A tryptophan, with its broad double ring, is the most distinctive residue in a helical patch on a bacterial phenazine antibiotic biosynthesis protein, the target of this 74-residue minibinder. Every structure and binding effect described here is computed by a model that predicts and assesses interfaces; none is measured.

Target sequence: MKHSDTRENNRKTVKQYMETLGQTRLSRHELFDDEGYGGLWTTDTGEPVVTKTKKRLAEHAVWSLACFPDWQWYNVQIFDTQDPDIFWVECDGKGEINFKGYPKGYYENHFIHYFQFKNGKIFIQKEFMNPCEQFRALGIPVPKIMRVGIPT

Starting binder: MTEEELESKLRTLKFFLEHADDEDDDEESKEAIIFAALRFLILLEKDDDDENEELKEEIKEAATELLSEYLNKK

Here is the predicted structure of the unmutated complex.
């Protein structure tokens, strides 16, 4: 398989990831390498929350559907890199957020995703977003930063 | 539920069954898989669509087998 075919097939897989909606999210782990991992890099603690292995990602999908039952990605833009195995995505996301211990809310955010492939499967997926928007959706107060004297 | 959604559930249950003999499962994994099987059975019971009965029966069988496997684990 030529490098251009590899990049094209990997890009199709990124597109499939971003277009997987509803209950078919349960099988999205099939796009991952057996030892692949993914998670959230922008957390309230400053440490990534990572789900490692295809099996763990399958388990995570069950949690995700319960917590975000109607989640949708939109305004998806996929960016190639010089490496046929590496992609960046800018997108928006929206849907119900239903976390245990919080009132049901509506959540919208702006996202960047990183994808690294190994042998045609996702090996690394990283999500980056603004945690303050999730706090707002959960009804958690978000303090304002005073930027006096900073040109805007 | 659509045929694609039912196929997704079935593939996931079969994937969990294929790994049910793994000794690596911790308590969180066991709880997640048991919850998934129970949730799928509940969702199928509430589904009043008469289409795809063969797939629905396969899902019920896989979920029931998965529960049996994981409830017998320590």
């Amino acid at each position: 398989m030529k490098h251009s075919d590899t990049r094209e097939n990997n890009r199709k897989t990124v597109k499939q990831y971003m277009e997987t909606l509803g209950q078919t999210r349960l099988s999205r782990h099939e796009l991952f390498d057996d030892e692949g991992y993914g998670g959230l890099w922008t957390t309230d603690t400053g440490e990534p929350v990572v789900t490692k292995t295809k099996k763990r990602l399958a388990e995570h999908a069950v949690w995700s559907l319960a917590c975000f039952p109607d989640w949708q990605w939109y305004n998806v833009q996929i960016f190639d890199t010089q490496d046929p195995d590496i992609f960046w995505v800018e997108c928006d996301g929206k849907g119900e957020i239903n976390f245990k211990g919080y009132p049901k809310g509506y959540y919208e955010n702006h996202f960047i995703h990183y994808f690294q492939f190994k042998n045609g499967k996702i090996f690394i997926q990283k999500e980056f977003m603004n945690p303050c928007e999730q706090f707002r959706a959960l009804g958690i107060p978000v303090p304002k930063i005073m930027r006096v004297g900073i040109p805007t | 539920m659509t045929e694609e959604e039912l196929e997704s559930k079935l593939r996931t249950l079969k994937f969990f069954l294929e790994h049910a003999d793994d000794e690596d499962d911790d308590e969180e994994s066991k709880e997640a898989i048991i919850f998934a099987a129970l949730r799928f059975l509940i969702l199928l019971e509430k589904d009043d669509d008469d289409e795809n009965e063969e797939l629905k029966e396969e899902i019920k069988e896989a979920a029931t087998e998965l529960l049996s496997e994981y409830l017998n684990k320590k």

Each variant makes one mutation in the template, meaning the best binder design so far.

What happens with phenylalanine in place of His19, in the first helix of a starting binder that has no reliable placement on the target?

Prediction: The modelled interface improves, and this variant becomes the template. Phe19 rests against the target's Lys55, probably because a nonpolar ring suits the hydrocarbon stretch of the lysine side chain.

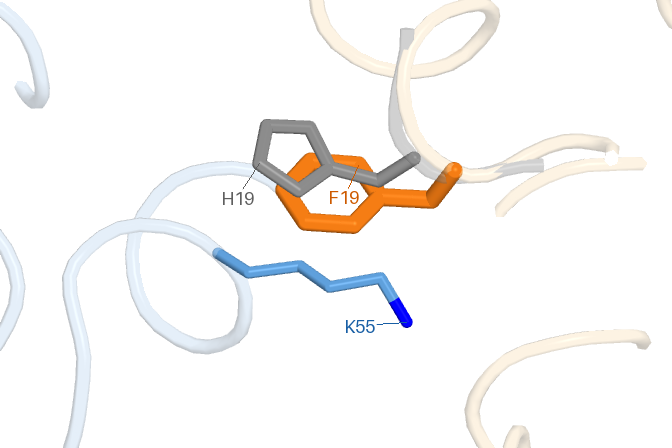
Phenylalanine in place of His19 beside target Lys55, with the old side chain gray, the new one orange and the target residue blue. Dashes in these pictures mark polar contacts in a single prediction; some don't hold up in repeat predictions, and the text doesn't count them.

What about tyrosine in place of Asp26, a binder loop residue that forms a salt bridge with the target's Arg56?

Prediction: The variant ranks far worse and cannot be placed with confidence. Tyrosine is bulky and uncharged, so losing the charge pair is a likely cause.

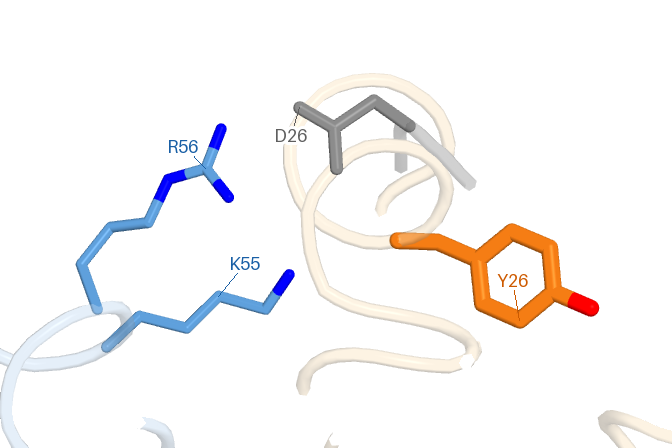
Tyrosine in place of Asp26, overlaid on the template's pose near target Lys55 and Arg56.

How does the binder fare with leucine in place of Phe40, which reaches from its second helix to the target's Leu26?

Prediction: It is a much poorer predicted binder, with an uncertain position. Leucine is still hydrophobic, which suggests that the ring's reach or shape matters here.

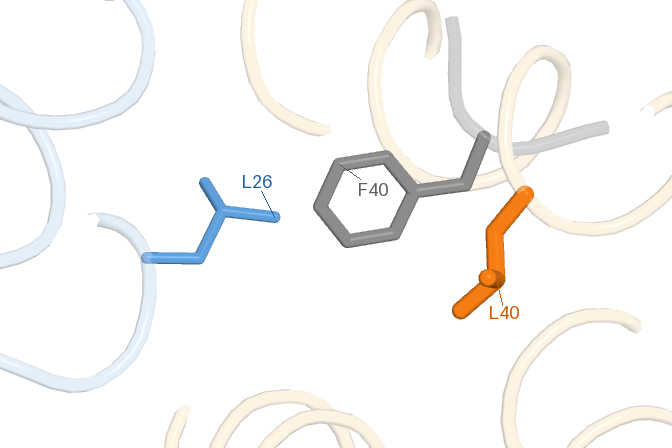
Leucine in place of Phe40, with target Leu26.

What follows from valine in place of Phe15, a first-helix residue nestled against the target's His29, Lys54, Lys55 and Ala58?

Prediction: The mutation is predicted to weaken binding greatly, and no dependable arrangement emerges. Valine is probably too short to span these residues, and it also favors helices less.

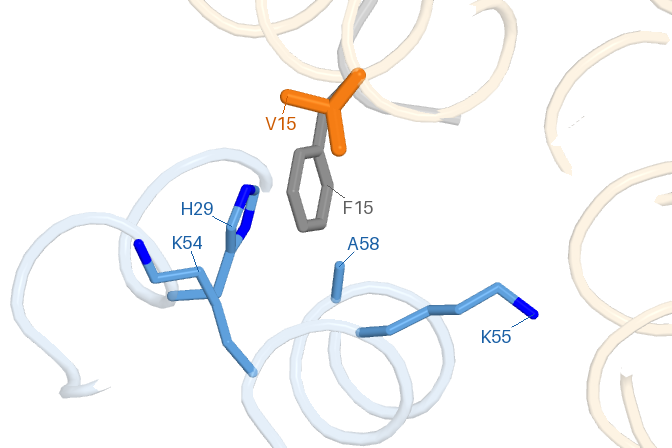
Valine in place of Phe15, overlaid on the template's pose among target His29, Lys54, Lys55 and Ala58.

And arginine in place of Ala36, where the binder's second helix meets the target's Val62?

Prediction: The modelled interface deteriorates sharply, leaving the binder's placement in doubt. A long, charged side chain may not fit where a methyl group meets a nonpolar surface.

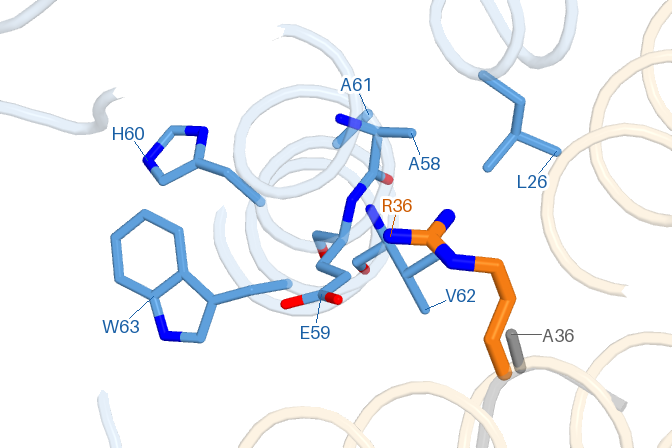
Arginine in place of Ala36, overlaid on the template's pose near target Leu26 and Ala58 through Trp63.

What is the effect of glutamate in place of Phe19, the binder ring lying against the target's Lys55?

Prediction: This variant is predicted to bind far more weakly and has no reliable pose. Although glutamate could in principle pair with lysine, nonpolar packing seems to be worth more here.

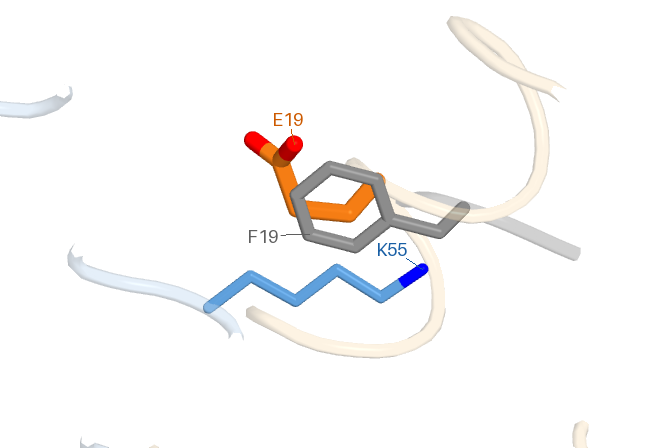
Glutamate in place of Phe19, with target Lys55.

How does asparagine in place of Phe15 compare with the ring that contacts the target's His29, Lys54, Lys55 and Ala58?

Prediction: It ranks far worse, with no convincing placement. Small polar and small nonpolar replacements fare alike, pointing to a need for the broad aromatic surface.

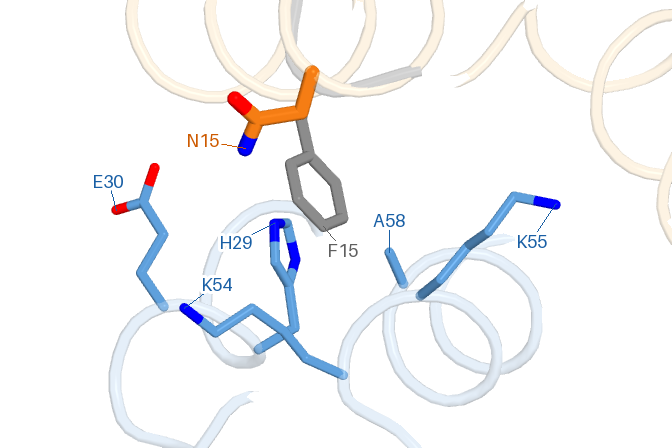
Asparagine in place of Phe15, overlaid on the template's pose among target His29, Glu30, Lys54, Lys55 and Ala58.

What comes of threonine in place of Ser29, which hydrogen-bonds from the binder's second helix to the target's Arg56 and Glu59?

Prediction: The result is a much poorer predicted binder whose position is unresolved. Threonine keeps the hydroxyl, but its extra methyl group may crowd the site or turn that hydroxyl away from its partners.

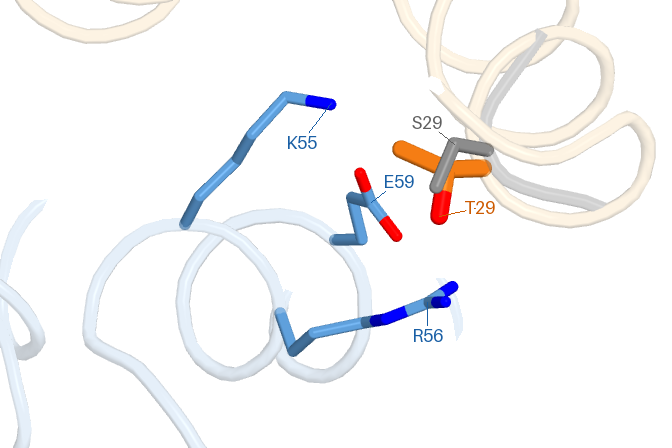
Threonine in place of Ser29, overlaid on the template's pose near target Lys55, Arg56 and Glu59.

What about lysine in place of Arg11, a first-helix residue that hydrogen-bonds to the target's Ser27 and lies against its Glu30 in a salt bridge?

Prediction: Binding is predicted to weaken greatly, and the model settles on no trustworthy pose. Positive charge alone appears insufficient; arginine's flat, branched tip may be needed to engage both partners.

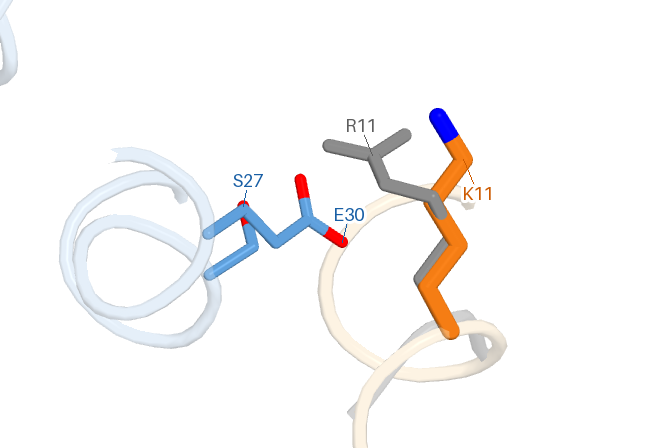
Lysine in place of Arg11, overlaid on the template's pose beside target Ser27 and Glu30.

What does methionine in place of Ala36 do at the binder's contact with the target's Val62?

Prediction: The variant ranks far worse, with no secure placement. Since nonpolar methionine fares as poorly as arginine, size is the likely problem.

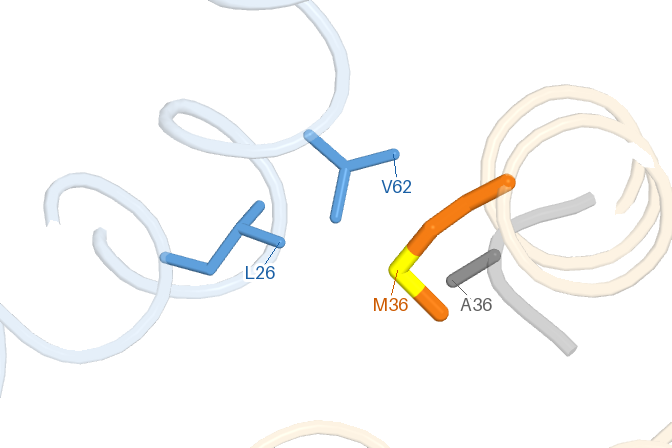
Methionine in place of Ala36, with target Leu26 and Val62.

What happens with leucine in place of Thr12, which hydrogen-bonds from the first helix to the backbone of the target's Leu26?

Prediction: The modelled interface improves greatly, and Leu12 joins Phe19 in the template. Leucine presses against the target's Leu26 and Ala58, suggesting that covering this nonpolar patch outweighs the lost hydrogen bond.

Other contacts shift too. The binder's Phe40 gains contact with target Val62 while its Ala36 loses it, and its Asp25 comes close to the like-charged target Glu59. The binder's Ser8 gives up its contact with target Thr24 and its hydrogen bond to the backbone of target Ser27.

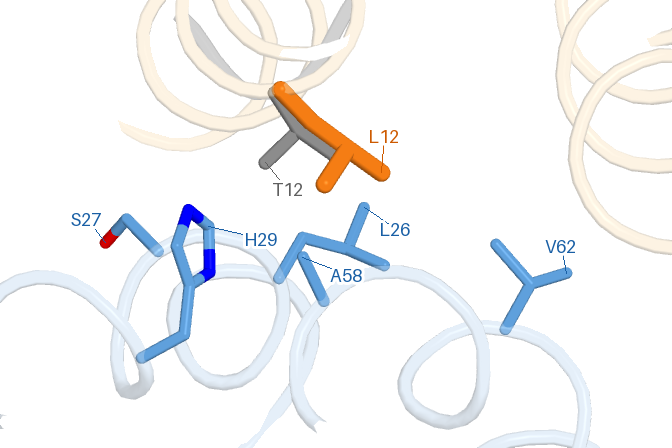
Leucine in place of Thr12, with target Leu26, Ser27, His29, Ala58 and Val62.

How does the binder fare with isoleucine in place of Ala32, a second-helix residue touching the target's Glu59?

Prediction: It is predicted to bind more tightly, and Ile32 is carried forward. The larger side chain still meets Glu59 and also reaches the target's Val62 and Trp63, probably burying more nonpolar surface. Target Val62 regains its contact with the binder's Ala36 and loses the one with Phe40.

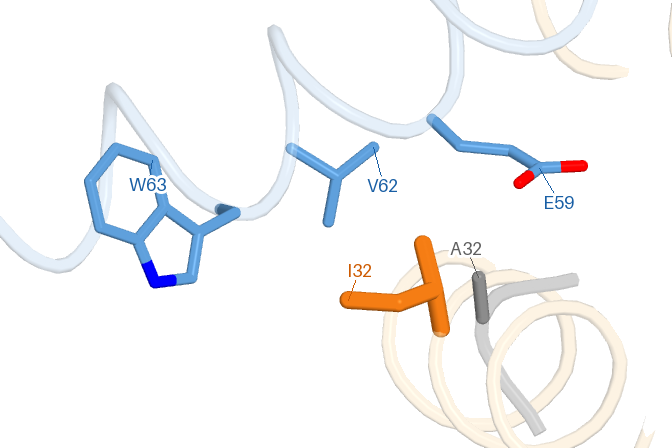
Isoleucine in place of Ala32, with target Glu59, Val62 and Trp63.

And lysine in place of Glu4, which leans on the target's Thr24 near the start of the first helix?

Prediction: The ranking is about the same, so the template keeps Glu4. Lysine only grazes Thr24, implying that neither this contact nor the charge here matters much.

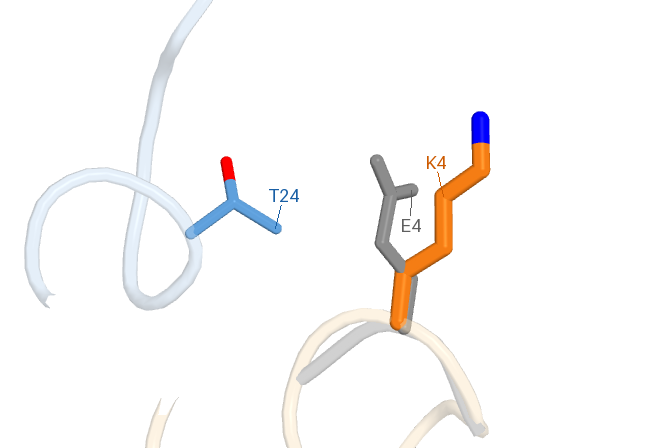
Lysine in place of Glu4, with target Thr24.

What follows from tyrosine in place of Phe15, the binder ring set against the target's His29, Lys54, Lys55 and Ala58?

Prediction: Predicted binding is essentially unchanged, and Phe15 stays. Tyrosine keeps those contacts and adds a hydrogen bond to the backbone of target Lys55. The ring seems to do the work, while the new bond may only repay the cost of taking the hydroxyl out of water.

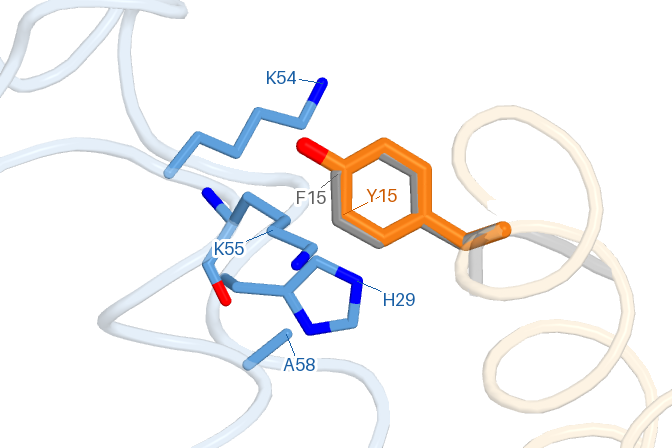
Tyrosine in place of Phe15, with target His29, Lys54, Lys55 and Ala58.

What is the effect of glycine in place of Ile32, the binder's contact with the target's Glu59, Val62 and Trp63?

Prediction: The modelled interface deteriorates badly. Glycine makes no lasting contact with the target, and the binder's Phe35 also loses its hold on Val62. Lost packing probably explains this, perhaps along with a more flexible helix.

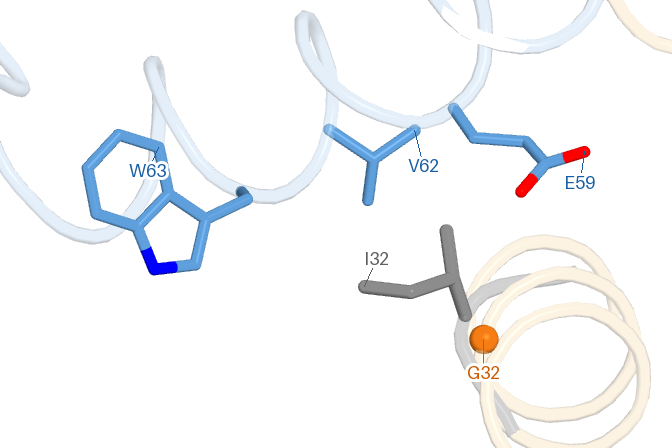
Glycine in place of Ile32, with target Glu59, Val62 and Trp63.

What about valine in place of Leu44, a second-helix residue with no consistent target contact?

Prediction: The variant ranks about level with the template, which is retained. Valine makes no consistent contact either, as expected for a position outside the interface.

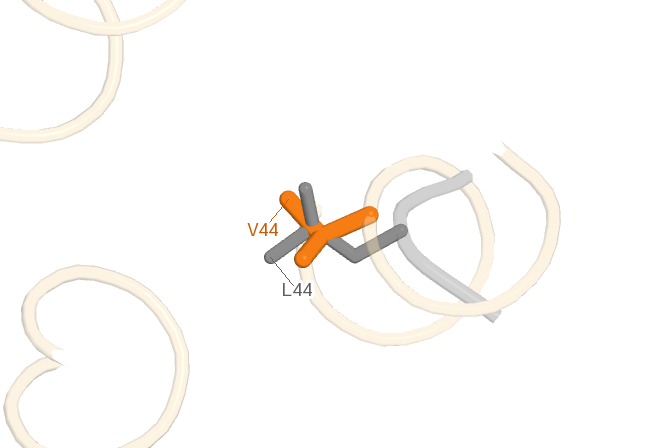
Valine in place of Leu44, with no target residue near enough to show.

Which design is best overall?

The template carrying Leu12, Phe19 and Ile32 ranks far better than the start and has a confidently predicted interface.

Final binder: MTEEELESKLRLLKFFLEFADDEDDDEESKEIIIFAALRFLILLEKDDDDENEELKEEIKEAATELLSEYLNKK

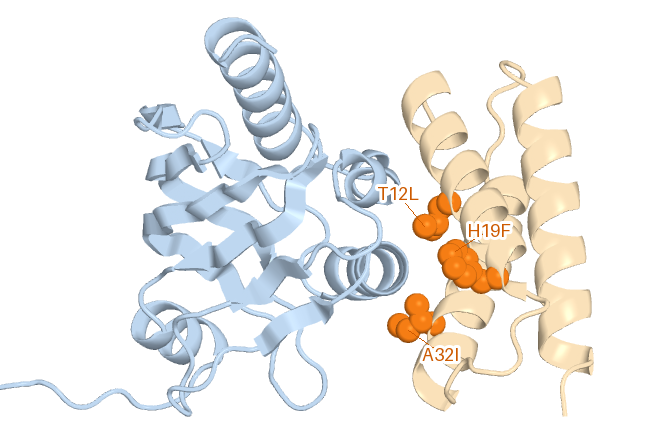
The final complex, with the target pale blue, the binder pale orange and the side chains that differ from the start as orange spheres.

What does this target want from a binder?

The predictions favor a nonpolar core with well-matched side chains. On the binder's first helix, that means leucine at 12 against target Leu26 and Ala58, phenylalanine or tyrosine at 15, and phenylalanine at 19 against target Lys55. On the second, it means isoleucine at 32 reaching target Val62 and Trp63, a small alanine at 36, and phenylalanine at 40 against target Leu26.

Around that core, they favor specific polar partners: binder Arg11 for target Ser27 and Glu30, binder Asp26 for target Arg56, and binder Ser29 for target Arg56 and Glu59. Binder positions 4 and 44 tolerate the mutations tried.

The predictions argue against small side chains at 15, glutamate at 19, tyrosine at 26, glycine at 32 and long side chains at 36. Even conservative choices, such as lysine at 11, threonine at 29 or leucine at 40, are predicted to weaken binding greatly.